The starting design is a 63-residue minibinder that lays two helices and an N-terminal loop against a mostly helical surface of protein DGCR6 from Oppiidae.

Target sequence: MNNYLTSDTSADELIRKESLQQRHYQLQNELQQMAQELPNLYQQRMPYELLSNLANCLLDTSIGQIVTGLKDIQHITEKTLFERRMRAVGHFREMKVEQQKKHRLALQDRSMTPEMVAHEERKLDRHIDDETNKIDMKTITELDQAVSEQQLTLERAGVPGFYVTSNPTEIQLQRYILDFIVRTCTDQTQQ

Starting binder: MARRISRRRRRAALRVLRAMSKSPRRRFSGPGASEVMKLLTAILYSDDDDEEELVEEALALIE

A model of the two together, with the target as the first chain:
């Protein structure tokens, strides 16, 4: 009577643990090398513990997918806001063209004086300035919302160093962390 | 009602946005437009030393 070996499950689990430990050490080393490229101010804010926690986080391959998706969303948001603004500017240009056309005819038939035309042109210019300011303030608010939503998403995903902040140094540090994630995930997906 | 973005950063970003509207007859498309929008985001969170450089870089792309 042939008996099968009883403990293949234990050997498989040990191999998996050793593979994860090797990958963690590889990620840790890569992150340390990238951090050494940073300006000294940011190197001081990237201690070993942060990079070790980041390497551990990156063992979950879904983190790289989340970061890549967020970069795509940021590009789409920037493009959408730009195109919305250009459509508004196009509408304002059309209004000025139509006013100029009406004023040319009004001068020809003498229903308006040059002074009346100039007054209406200044009034339209002021209106367009006011509307443009409103659109630009909204654009700034929406860009800021996109940044804070990205920070929240990464925080909820458990990425070390992410939380909602508007502090310039903290945001630049978060940008470096995102760059590290993208660079490590690009290299590792080729296995 | 606290504001996340300082008034100084907001005004710097508005300066760039207004320059985009005043660029005469130039079509503002392709890589330059995308880079200006990236610079707007960077301006919103810049420190005082970087702000002026970022604004100047964005204005140069608009010309």
């Amino acid at each position: 009577m042939n008996n099968y070996l009883t403990s293949d499950t234990s050997a498989d689990e040990l191999i998996r643990k050793e593979s994860l430990q090797q990958r963690h050490y590889q990620l840790q080393n890569e992150l340390q090398q990238m951090a050494q490229e940073l300006p000294n101010l940011y190197q001081q804010r990237m201690p070993y513990e942060l990079l070790s926690n980041l390497a551990n986080c990156l063992l979950d391959t879904s983190i790289g997918q989340i970061v890549t998706g967020l970069k795509d969303i940021q590009h789409i948001t920037e493009k959408t806001l730009f195109e919305r603004r250009m459509r508004a500017v196009g509408h304002f240009r059309e209004m000025k063209v139509e006013q100029q056309k009406k004023h040319r005819l009004a001068l020809q038939d003498r229903s308006m004086t040059p002074e009346m035309v100039a007054h209406e042109e200044r009034k339209l210019d002021r209106h367009i300035d006011d509307e443009t300011n409103k659109i630009d303030m909204k654009t700034i608010t929406e860009l800021d919302q996109a940044v804070s939503e990205q920070q929240l998403t990464l925080e909820r995903a458990g990425v070390p160093g992410f939380y909602v902040t508007s502090n310039p140094t903290e945001i630049q540090l978060q940008r470096y962390i995102l760059d590290f994630i993208v660079r490590t995930c690009t290299d590792q997906t080729q296995q | 009602m606290a504001r996340r973005i300082s008034r100084r950063r907001r005004r710097a970003a508005l300066r760039v946005l207004r320059a985009m509207s005043k660029s005469p007859r130039r079509r503002f498309s392709g890589p330059g437009a995308s880079e200006v929008m990236k610079l707007l985001t960077a301006i919103l969170y810049s420190d005082d030393d970087d702000e002026e450089e970022l604004v100047e870089e964005a204005l140069a792309l608009i010309e």

Every structure here is a model, and every effect on binding is predicted from those models, not measured. Target residues are always labelled as such; all others belong to the binder.

In the N-terminal loop, R4 and I5 rest on target D144, with R4 forming a salt bridge. Helix 1 sets R10, A13, L14 and L17 along the patch formed by target D136, M137 and I140. M20, F28, A33 and M37 gather around target F82, while L44 and Y45 of helix 2 reach target L143 and V147, respectively. Each mutant is made from, and compared with, the best design so far, which I call the parent sequence.

## Mutant 1: R10I+R18I+L40E

In helix 1, R10 lies against target M137, and R18 makes a salt bridge to target D129 and a hydrogen bond to target N133. L40, in helix 2, only grazes target L143. Replacing all three is predicted to be very damaging, and no reliable binding pose emerges. Lost polar contacts or a new charge beside a hydrophobic residue could be responsible, but the effects cannot be separated here.

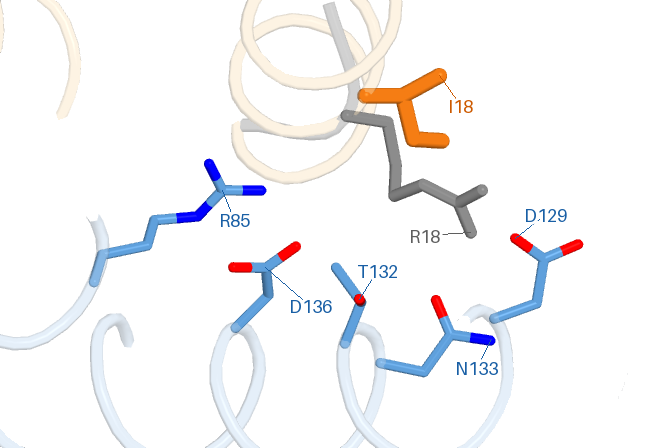
R18I overlaid on the parent pose near target D129 and N133, with the old side chain in gray, the new one in orange and target residues in blue. Only one of the repeated predictions is pictured each time, with dashes for its possible hydrogen bonds; the description keeps to bonds found in a majority of the models.

## Mutant 2: R10I

This time only the arginine resting on target M137 changes. The calculation strongly disfavors it and cannot place the binder with confidence. A short, branched isoleucine may substitute poorly for a long, charged side chain in this particular parent, though one contact hardly explains so large an effect.

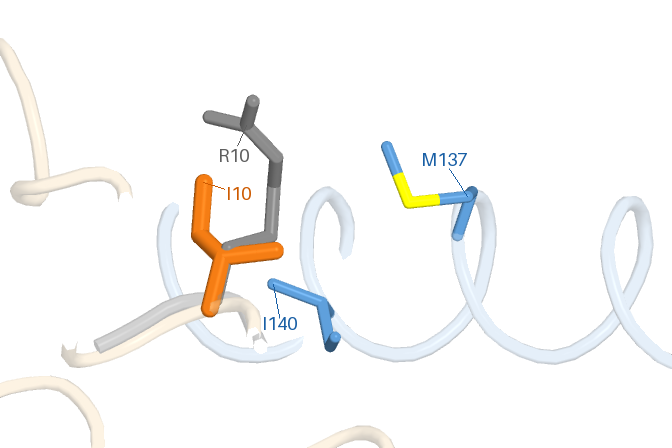
R10I overlaid on the parent pose, with target M137 and I140.

## Mutant 3: R18A

Alanine removes the group that R18 uses to pair with target D129 and N133. This is expected to hurt badly, and the complex has no dependable pose. Since alanine suits a helix well, the loss of charge and polar contacts is a likelier cause than damage to helix 1.

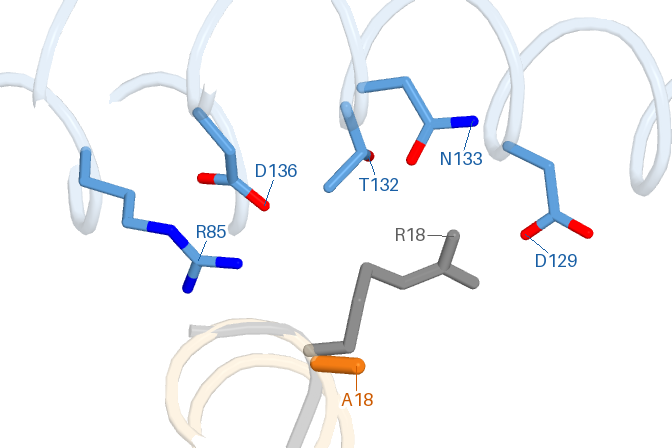
R18A overlaid on the parent pose, with target R85, D129 and N133.

## Mutant 4: A13I+R18Q+F28M

A13 sits against target I140, R18 pairs with target D129, and the loop residue F28 leans on target F82. The mutant is predicted to bind much more weakly, with no settled placement. Glutamine cannot keep the salt bridge, which fits the other R18 results, but crowding at position 13 or loss of the ring at 28 may also contribute.

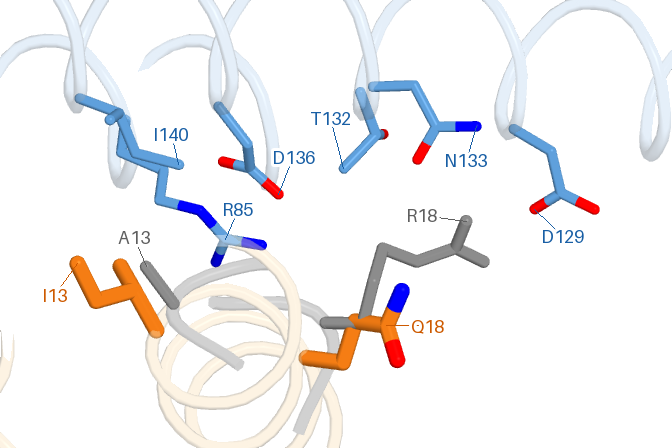
R18Q and A13I, with target D129, N133, D136 and I140.

## Mutant 5: M37L

M37 extends from helix 2 to target E78 and F82, and leucine is a hydrophobic residue of similar size. The swap is predicted to be very harmful. Without a trustworthy pose I can only infer why: the slim, flexible methionine may fit a space that a forked side chain cannot.

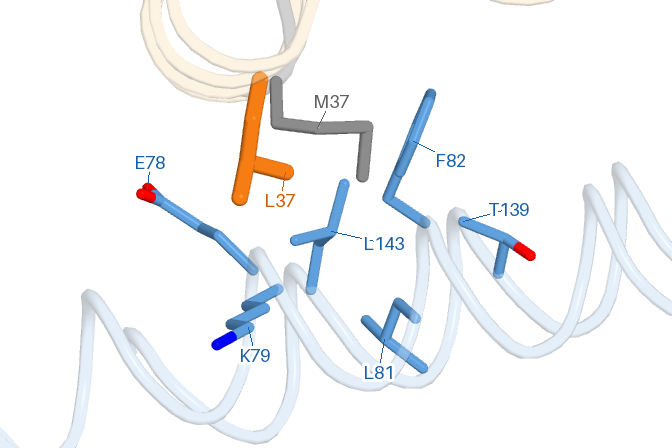
M37L overlaid on the parent pose, with target E78, L81 and F82.

## Mutant 6: L17A

L17, in helix 1, nestles among target R85, D136 and I140, and its backbone hydrogen bonds to that arginine. Trimming it to alanine is heavily disfavored by the calculation, leaving the binder's position uncertain. A methyl group probably leaves a gap in the middle of the interface.

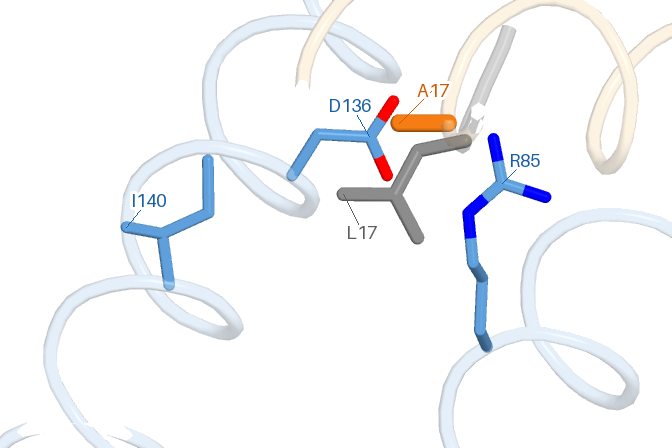
L17A overlaid on the parent pose, with target R85, D136 and I140.

## Mutant 7: R10V+M37R+A42Q

R10 contacts target M137, M37 contacts target E78 and F82, and A42 in helix 2 just brushes target R175. Together the substitutions are expected to hurt a great deal, and no convincing complex forms in the model. Positions 10 and 37 have each been sensitive in this parent, so the result says little about A42Q.

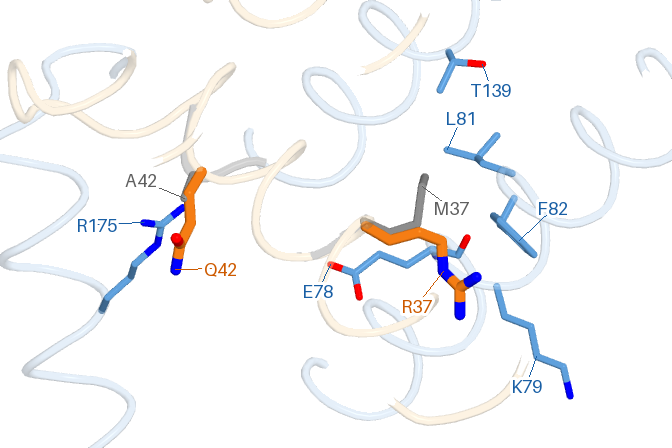
M37R and A42Q overlaid on the parent pose, with target E78, F82 and R175.

## Mutant 8: D47F

D47 lies in the loop after helix 2 and has no consistent contact with the target. Phenylalanine here is predicted to be severely damaging, with no reliable pose. The contacts do not explain this; perhaps the aspartate supports the shape of the binder's own loop.

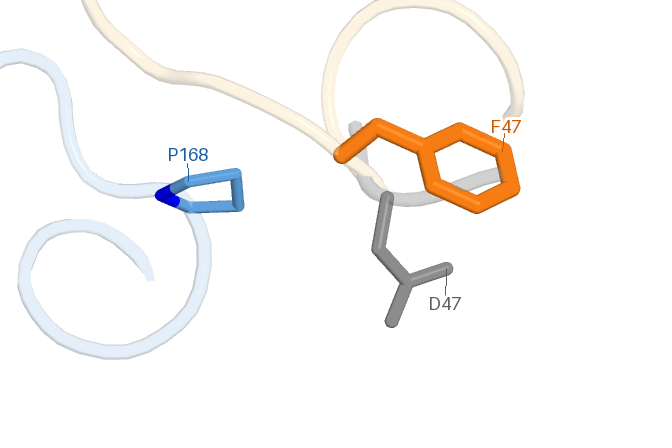
D47F overlaid on the parent pose, with target P168.

## Mutant 9: R10W

The arginine beside target M137 now becomes a large aromatic residue. Predicted binding is far weaker, and the binder cannot be placed with any certainty. Neither isoleucine nor tryptophan replaces R10 in the starting design, which suggests that its charge or flexibility matters in this background.

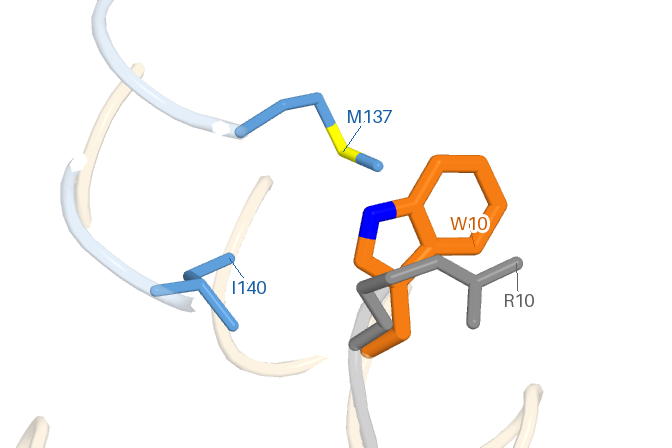
R10W overlaid on the parent pose, with target M137 and I140.

## Mutant 10: L17F

The leucine among target R85, D136 and I140 is exchanged for a bigger, flatter side chain. This is predicted to be advantageous, and L17F enters the parent sequence.

F17 keeps those neighbors and the backbone hydrogen bond, and also reaches target T139. Taken with L17A, this suggests a hollow that leucine only partly fills. Elsewhere, R18 loses its hydrogen bond to target N133, so that bond appears dispensable once F17 is present.

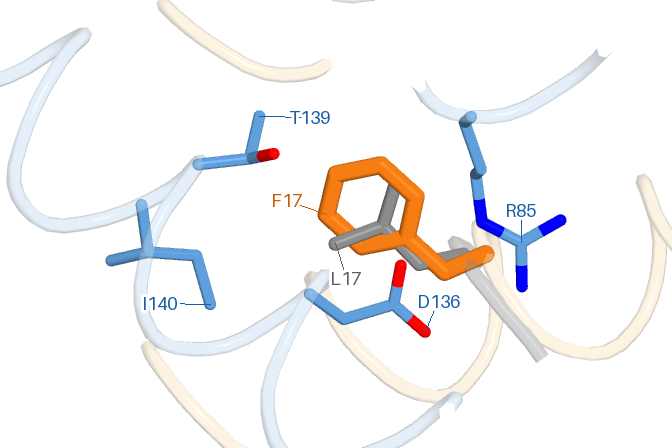
L17F, with target R85, D136, T139 and I140.

## Mutant 11: Y45F

Y45, in helix 2, hydrogen bonds to target D144 and lies against target V147 and I171. Phenylalanine removes only its hydroxyl. The change is predicted to be highly harmful, and the pose becomes unreliable. Because the ring is retained, the lost hydrogen bond is the most likely cause.

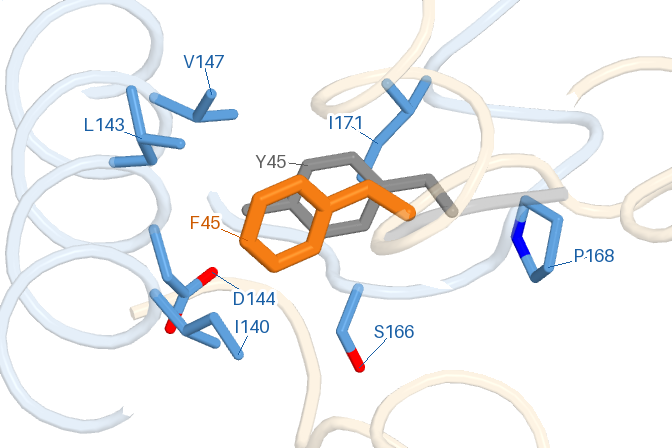
Y45F overlaid on the parent pose, with target D144, V147 and I171.

## Mutant 12: Y45H

Histidine replaces the same tyrosine with a smaller ring that can also donate a hydrogen bond. It is strongly disfavored by the calculation, which finds no secure pose. Histidine is probably too short to reach target D144 in the same way, and more polar than suits target V147 and I171. The site seems to need both tyrosine's ring and its hydroxyl.

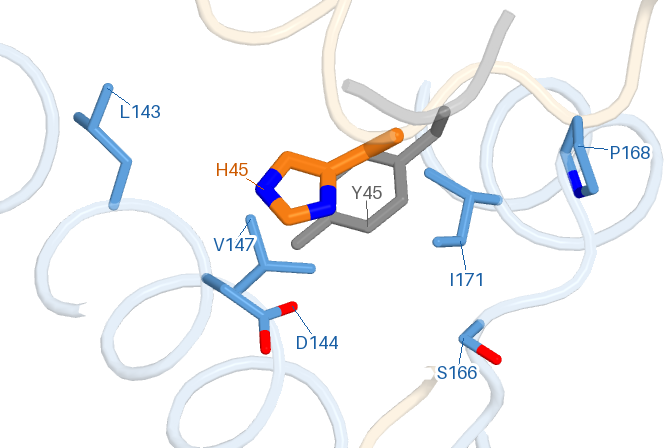
Y45H overlaid on the parent pose, with target D144, V147, S166 and I171.

## Mutant 13: A2N

A2, in the N-terminal loop, makes no lasting contact with the target. The asparagine mutant is predicted to bind more tightly, so A2N is carried forward with L17F. N2 makes only glancing contact with target T141 and D144. A polar amide may suit those neighbors, but such light contact does not fully account for the gain.

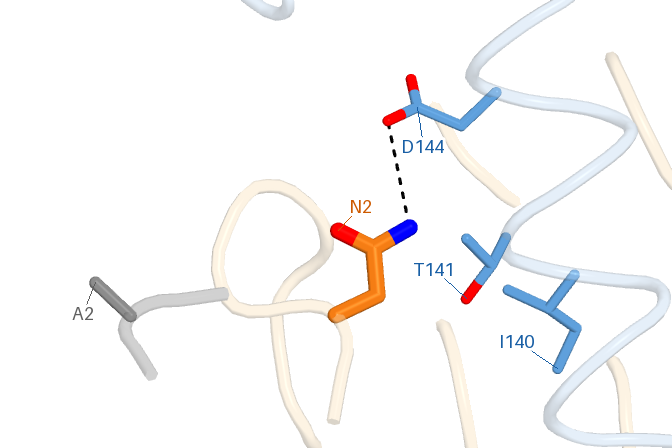
A2N, with the old binder overlaid on the new pose beside target T141 and D144.

## Mutant 14: R4E

R4 rests against target D144 and S166 and forms a salt bridge with the aspartate. Reversing its charge is expected to hurt severely, and no credible pose remains. The likely reason is that an attractive pair becomes two neighboring carboxylates that repel each other.

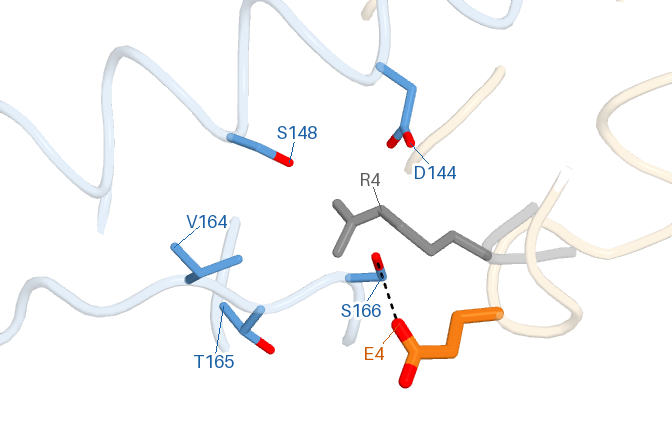
R4E, with target D144, T165 and S166.

## Mutant 15: K38R

K38, in helix 2, only skims target E78, and arginine keeps its positive charge. The substitution is predicted to be helpful and joins the parent sequence. R38 is still only in marginal contact with target E78, so the contacts offer no clear explanation. Arginine's longer reach or its greater preference for helices might contribute.

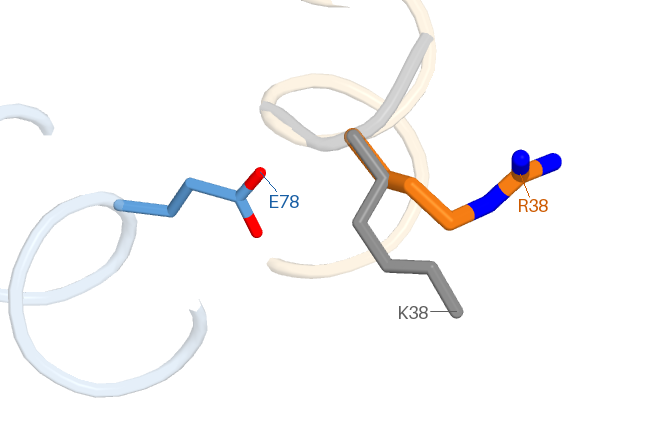
K38R, with target E78.

## Mutant 16: F28Y+G30E+A33M

F28, in the loop between helices 1 and 2, and A33, in helix 2, both touch target F82. G30, in the same loop, has no regular partner on the target. The combination is favored by the calculation, and all three substitutions are kept.

Y28 now spreads across target H75, E78 and K79 as well as target F82. M33 stays on target F82, and E30 remains off the interface. Elsewhere, L14 picks up contact with target D136 and P24 with target R93, while T41 loses a hydrogen bond to target E78. Broader coverage of this target helix is a plausible reason for the gain, but no single substitution can be credited.

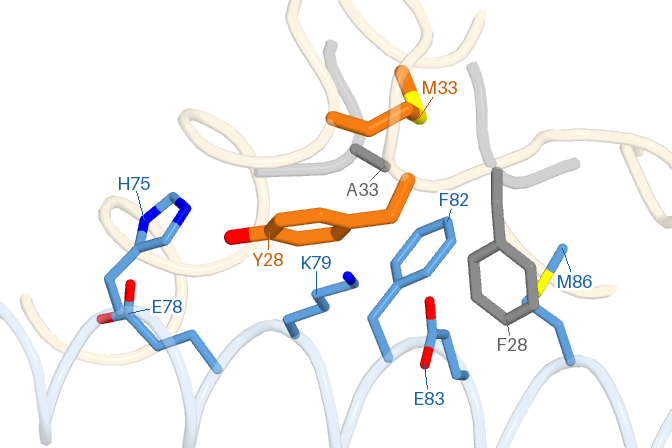
F28Y and A33M, with target H75, E78, K79 and F82.

## Mutant 17: R10I

The substitution from mutant 2 returns in the current parent, where R10 touches target M137 and I140. Here it is predicted to be tolerated, with essentially no change, and the parent sequence keeps R10.

I10 holds both contacts. Meanwhile P24 leaves target R93, L44 leaves target L143, and R26 comes close to the like charge of target R93. The substitutions accumulated since mutant 2 may have made the interface less dependent on position 10. A result obtained in one background need not hold in another.

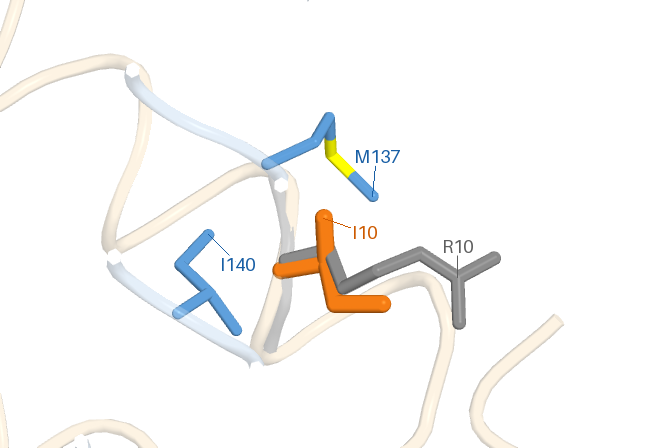
R10I, with target M137 and I140.

## Mutant 18: S6P+S34V+E63Q

S6 and E63 are loop residues without stable target contacts, and S34 in helix 2 lightly touches target H75 and E78. The set is predicted to be harmless but brings no clear benefit, so the parent sequence stands.

V34 sits more fully against target H75 and E78, and Y28 trades target H75 for target M86. R26 meets target R93, bringing two positive charges together, while P24 loses that residue and R10 loses target M137. These gains and losses may simply cancel.

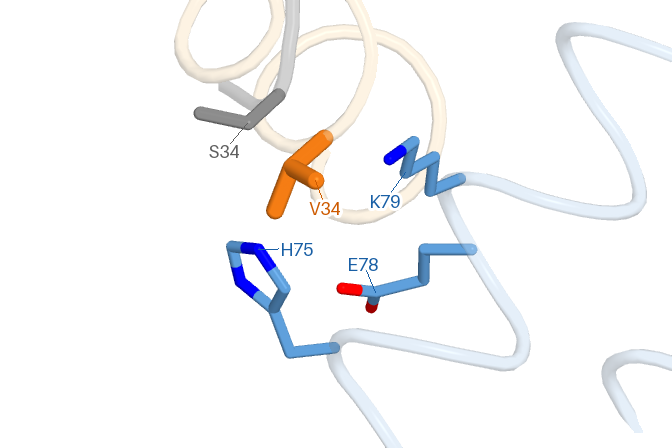
S34V, with target H75, E78 and K79.

## The final design and what the target wants

The best design is mutant 16, which carries A2N+L17F+F28Y+G30E+A33M+K38R relative to the start. It is predicted to bind far more tightly than the starting design, and its interface is modelled with confidence.

Final binder: MNRRISRRRRRAALRVFRAMSKSPRRRYSEPGMSEVMRLLTAILYSDDDDEEELVEEALALIE

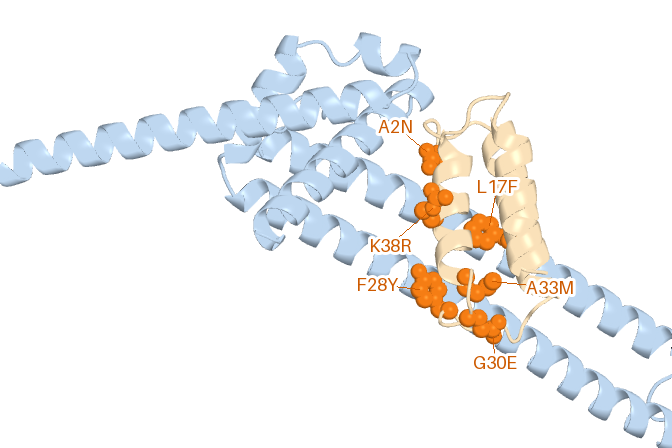
The whole final complex, with the target in pale blue, the binder in pale orange and side chains that differ from the start as orange spheres.

The predictions favor a binder that covers three patches. At target D144, they favor a positive residue at position 4 and tyrosine at 45, whose hydroxyl bonds to the aspartate while its ring meets target V147 and I171. Around target I140, they favor a large hydrophobic side chain at 17, with phenylalanine the best of those tried, flanked by A13, L14 and L44. Around target F82, they favor a flexible methionine at 37 within a cluster that includes M20, Y28 and M33, the last two supported only as a set with E30. At the edges, N2 and R38 are each expected to help, for less obvious reasons.

The changes to avoid, according to the calculation, are a negative charge at 4, a small residue at 17, leucine at 37, and phenylalanine or histidine at 45. Replacing R18 or putting phenylalanine at 47 is also strongly disfavored, although both were tried only in the starting design. That qualification matters, because isoleucine at position 10 is predicted to be very damaging in the starting design and tolerated in the final one.